Engineer: A glutamate sits amid the binding site on our target, ribonuclease VapC18 from Mycobacterium tuberculosis, facing a 71-residue minibinder.

Target sequence: MVFCVDTSAWHHAARPEVARRWLAALSADQIGICDHVRLEILYSANSATDYDALADELDGLARIPVGAETFTRACQVQRELAHVAGLHHRSVKIADLVIAAAAELSGTIVWHYDENYDRVAAITGQPTEWIVPRGTL

Starting binder: SDIEETIDIFYDLQPDESDDEAIQDFLEAAEDGDEDATRRDVKKAIKKSSKKLAKVLRSLYNMLLRNMRAQ

How do they meet?

Analyst: That glutamate, target E57, hydrogen-bonds to S59 and N62 on binder helix 4. Binder helix 1 lies against target R20, L23 and A24, while helix 3 reaches target T49. Every structure and change in binding here is predicted by a model, not measured.

Engineer: Call the best design so far the template. What does the first trial, S59Y in helix 4, do to it?

Analyst: The serine hydrogen-bonds to target W22 and E57. With tyrosine, the design is about as likely to bind, by the model, so the template stays. The ring rests against target A13, W22 and L23 and bonds to the A13 backbone, perhaps offsetting the lost hydrogen bonds.

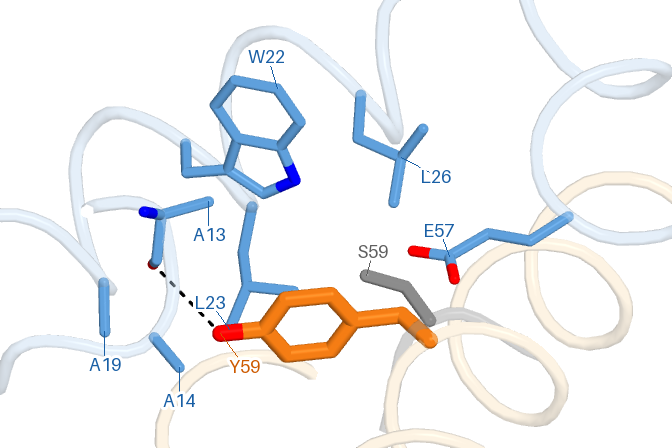
S59Y near target A13, W22, L23 and E57, with the old side chain gray, the new one orange and target residues blue. In every panel, a dashed line is a polar contact in that particular model; only those that persist from model to model count as bonds in the text.

Engineer: What about L13Q in helix 1, where leucine touches target L23 and A24?

Analyst: Predicted stability hardly moves, and leucine stays. Glutamine finds no lasting partner, but binder D2 and F10 reach the target, and binder E5 replaces D12 in pairing with target R20. Those adjustments may compensate.

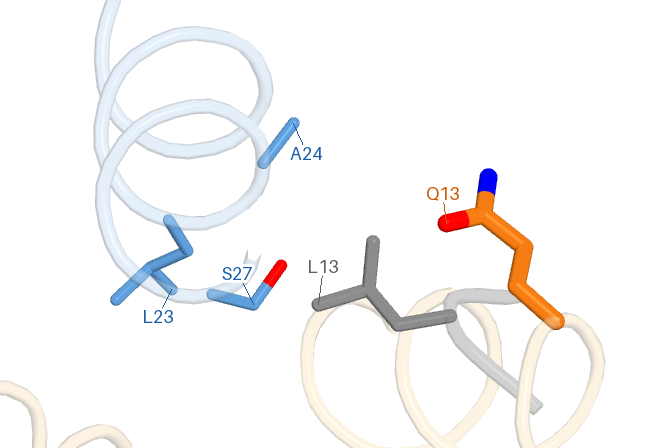
L13Q beside target L23, A24 and S27.

Engineer: Binder N62 hydrogen-bonds to target E57 and the backbone of A53. How does N62T fare?

Analyst: It is predicted to stabilize the complex slightly, and it enters the template. Threonine gives up the backbone bond but keeps the one to target E57 and adds contact with L54. Its methyl group probably suits that nonpolar patch.

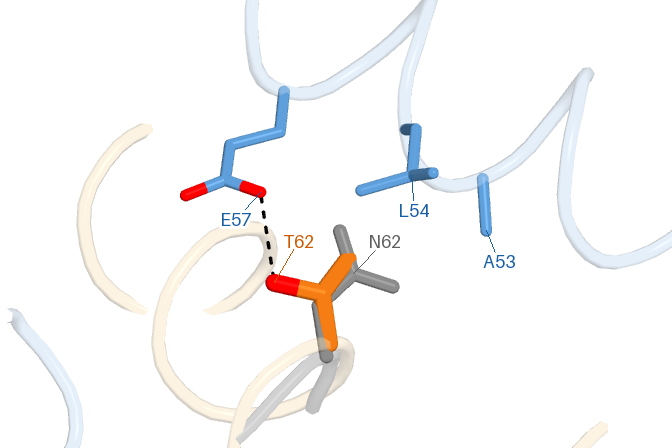
N62T with target A53, L54 and E57.

Engineer: Next come D16E, T62Q and M63L together.

Analyst: Binder D16 is in a loop with no regular partner, T62 holds the contacts just described, and M63 in helix 4 touches target A13 and A14. This design is far less likely to bind, by the model, and is dropped. Glutamine only rests on target E57, losing the hydrogen bond along with A53 and L54, while leucine adds target L23. The losses at position 62 are a plausible cause, but no edit is isolated.

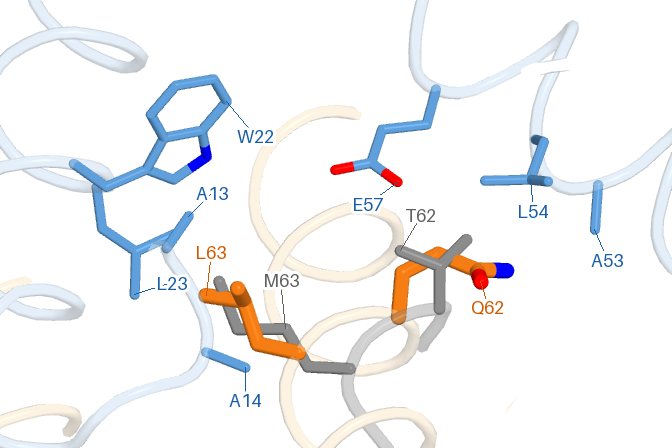
M63L and T62Q among target A13, A14, L23 and E57.

Engineer: And D2N, early in helix 1, where aspartate leans on target P16?

Analyst: The model finds binding about equally likely, so D2 remains. Asparagine just grazes the proline, while binder I9 gains target A19 and L23. The negative charge seems dispensable.

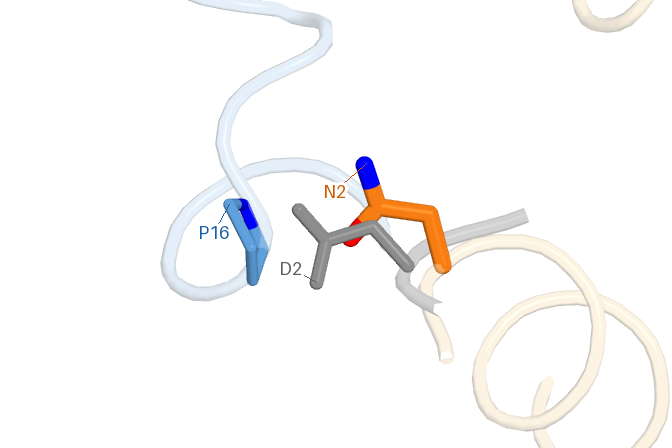
D2N next to target P16.

Engineer: What happens with D12Y in helix 1 plus R58H and S59R in helix 4?

Analyst: Beforehand, D12 forms a salt bridge with target R20, R58 lies on target D56 and E57, and S59 bonds to target W22 and E57. The set is predicted to leave stability much the same and is not kept. Tyrosine hydrogen-bonds to R20, histidine keeps the same neighbors, and the new arginine pairs with E57. One salt bridge may be standing in for another.

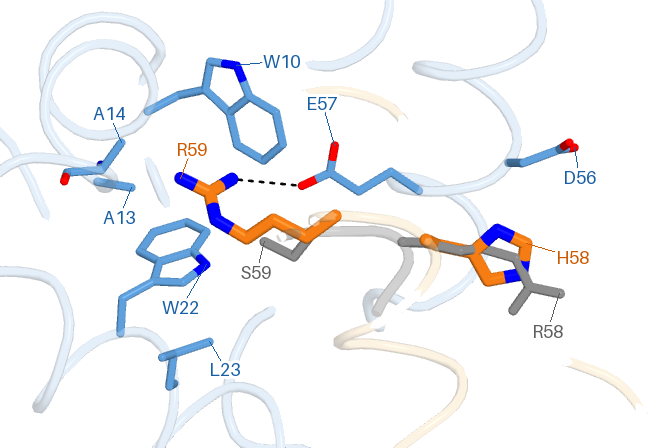
S59R and R58H near target W22, D56 and E57.

Engineer: In helix 1, T6 touches target L23. What does T6I do?

Analyst: It is predicted to stabilize the complex greatly, giving a new template. Isoleucine sits against target P16, binder E5 and I9 join it there, and I9 also reaches target A19. Proline presents a nonpolar ring, so replacing a hydroxyl with hydrocarbon plausibly helps the helix settle over it.

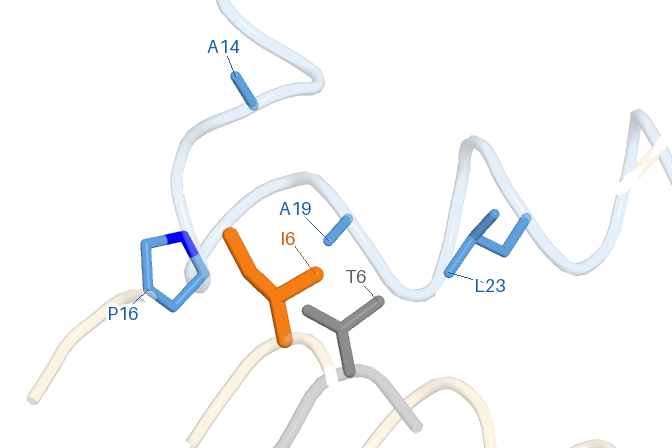
T6I with target A14, P16, A19 and L23.

Engineer: How about D25A, V56I and M63L?

Analyst: D25 in helix 2 has no consistent target contact. In helix 4, V56 touches target S27, and M63 now meets target A14, A19 and L23. By the model, the combination is less likely to bind, so it is set aside. Isoleucine stays on S27, while leucine trades A14 and A19 for target A13 and W22. Both designs carrying M63L have fared worse, hinting that flexible methionine fits better, though other edits accompany it each time.

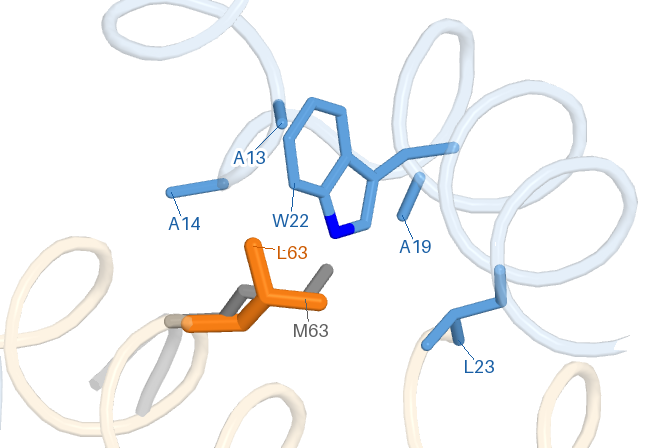
M63L among target A13, A14, A19, W22 and L23.

Engineer: R39 in helix 3 bonds to the target's T49 backbone, touches its D52 and forms a salt bridge with its D56. What about R39K?

Analyst: A large destabilization is predicted, and arginine stays. Lysine retains only packing against T49, and binder D2, I6 and I9 leave target P16. Charge alone seems insufficient, perhaps because lysine lacks arginine's reach and broad hydrogen-bonding head.

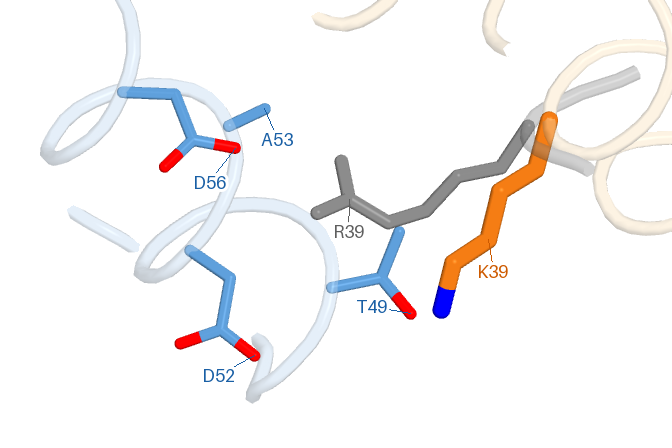
R39K facing target T49, D52 and D56.

Engineer: Suppose that arginine is edited as R39Y, alongside P15G and T62N.

Analyst: Binder P15 is a loop residue without a steady partner, and T62 still meets target A53, L54 and E57. The result is about as likely to bind, by the model, and the template holds. Tyrosine lies on target T49 and A53 and hydrogen-bonds to D56, while asparagine bonds to E57 and the A53 backbone again. Tyrosine may span this surface better than lisine does, though the accompanying edits blur the comparison.

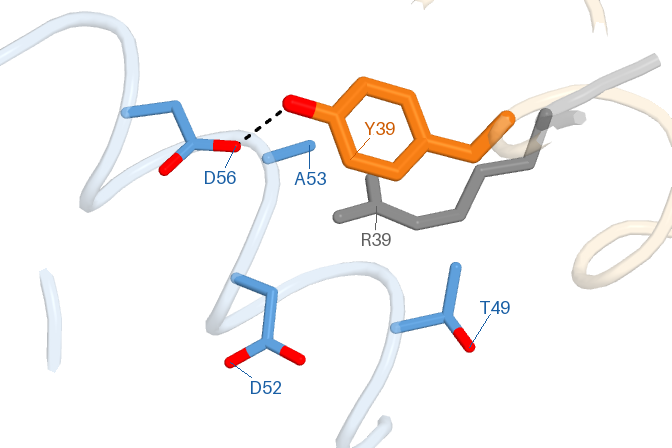
R39Y facing target T49, A53 and D56.

Engineer: E4 in helix 1 makes no persistent contact with the target. What comes of E4R?

Analyst: The design becomes far less likely to bind, by the model, and is discarded. Arginine finds no partner either, so direct contacts don't explain it. Binder D2, I6 and I9 do lose target P16, with I6 moving to target A14, A19 and L23. The charge reversal may shift the helix indirectly.

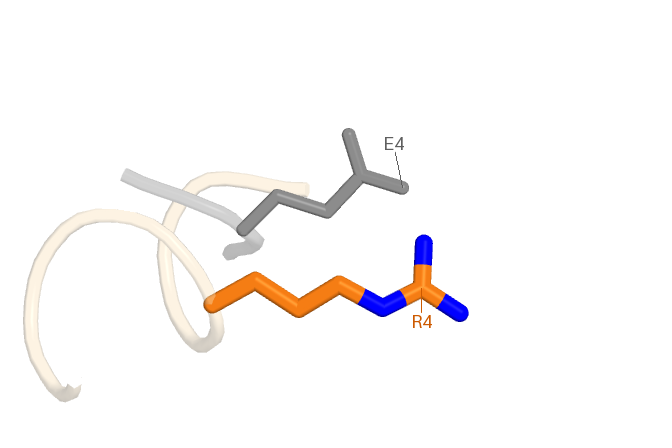
E4R, with no target residue near enough to draw.

Engineer: And I6V, at the residue resting on target P16?

Analyst: That edit is predicted to destabilize the complex and is not adopted. Valine meets target A14 and A19 instead, and binder K55 loses its bond to the target's L26 backbone. In this template, the shorter side chain apparently holds the proline less well.

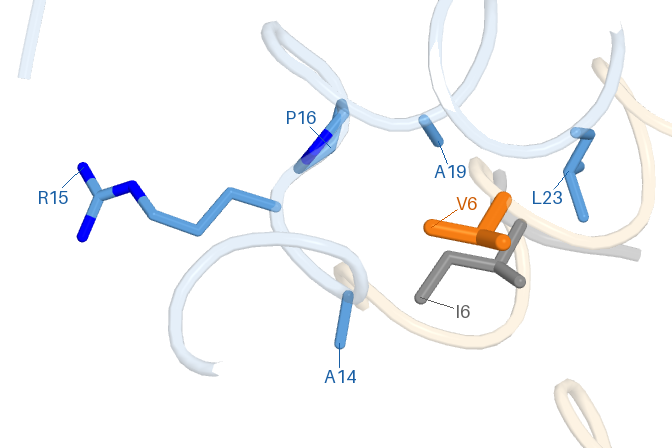
I6V near target A14, P16 and A19.

Engineer: R66 in helix 4 lies against target W10 and A14 and bonds to the W10 backbone. What does R66M do?

Analyst: It makes binding less likely, by the model, so R66 is retained. Methionine touches the same residues but cannot donate the hydrogen bond, suggesting that arginine's polar tip matters.

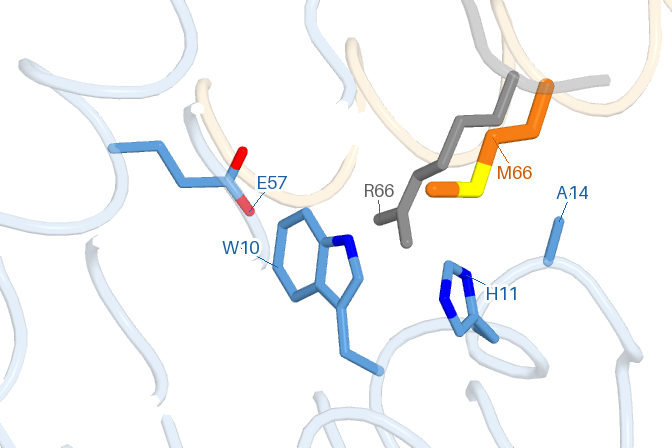
R66M beside target W10 and A14.

Engineer: Further along that helix, R69 forms a salt bridge with target D50. What about R69N?

Analyst: Predicted stability is essentially unchanged, and so is the template. Asparagine loses the bridge and merely brushes target N46. A charge pair near the helix end may be too exposed to water to contribute much.

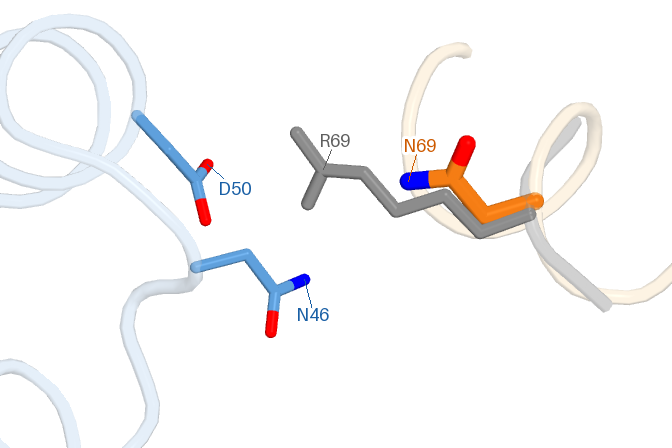
R69N with target N46 and D50.

Engineer: How do I6V, Q14F and V56I fare together?

Analyst: Going in, I6 touches target P16, loop residue Q14 has no settled contact, and V56 touches target S27. The combination is predicted to stabilize the complex and becomes the template. Valine keeps P16 this time, phenylalanine and isoleucine both lie against S27, and binder K52 bonds to the S27 backbone. Since I6V alone is unfavorable, fuller packing around S27 is the likelier source, but Q14F and V56I cannot be separated.

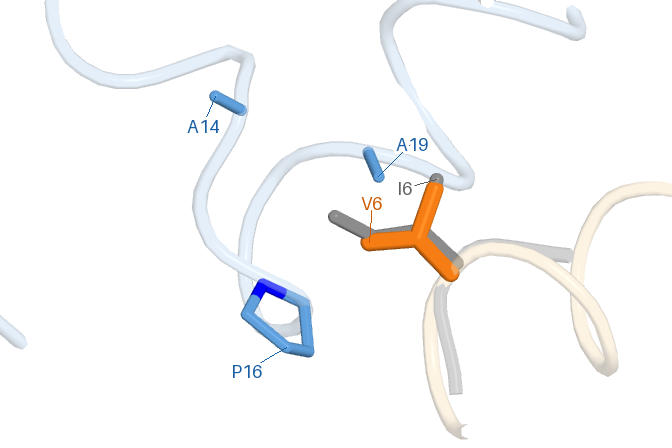
I6V alongside target A14, P16 and A19.

Engineer: K55 in helix 4 bonds to the target's L26 backbone, pairs with its D29 and touches its G60. What follows from K55Y?

Analyst: By the model, binding is about as likely as before, and lysine stays. Tyrosine gives up both polar links and lies on target D59 and G60, while binder I56 picks up target L26. Packing may make up the difference.

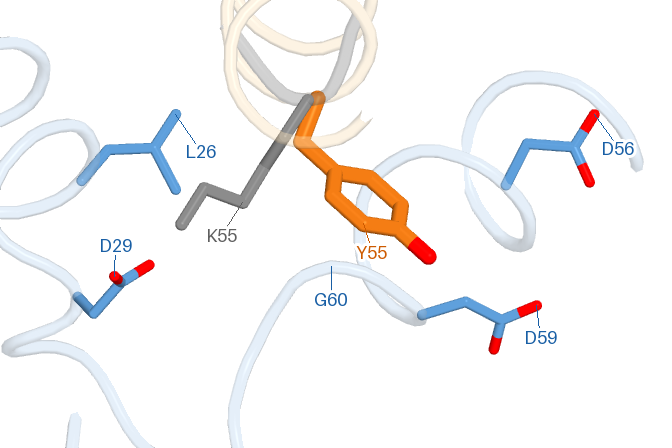
K55Y among target L26, D29, D59 and G60.

Engineer: Which design is best overall?

Analyst: The one carrying T6V, Q14F, V56I and N62T relative to the start. It is far more likely to bind than the starting design, by the model, and its interface is predicted with confidence.

Final binder: SDIEEVIDIFYDLFPDESDDEAIQDFLEAAEDGDEDATRRDVKKAIKKSSKKLAKILRSLYTMLLRNMRAQ

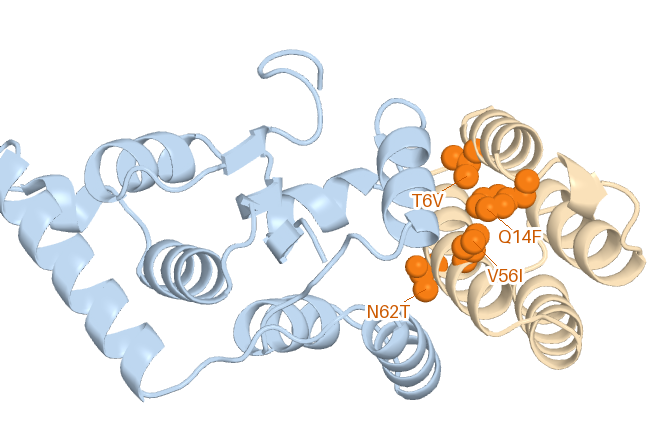
The whole final complex, target pale blue and binder pale orange, with side chains that differ from the start as orange spheres.

Engineer: So what does this target want from a binder?

Analyst: The predictions favor helix 1 covering target P16, with a branched nonpolar residue at binder position 6 and I9 alongside. Isoleucine serves there, as does valine when accompanied by binder F14 and I56 against target S27.

Along helix 4, they favor a compact hydrogen-bonding residue at 62 facing target E57, with threonine slightly ahead of asparagine, arginine at 66 for the target's W10 backbone, and possibly methionine at 63 for target A14, A19 and L23. Position 39, against target T49, suits arginine and perhaps tyrosine. Binder positions 2, 13, 55, 59 and 69 each tolerate the single edit tried.

They disfavor R39K, R66M, I6V on its own, the combinations containing M63L, and E4R, which shows that a residue without any steady target contact can still matter to predicted binding.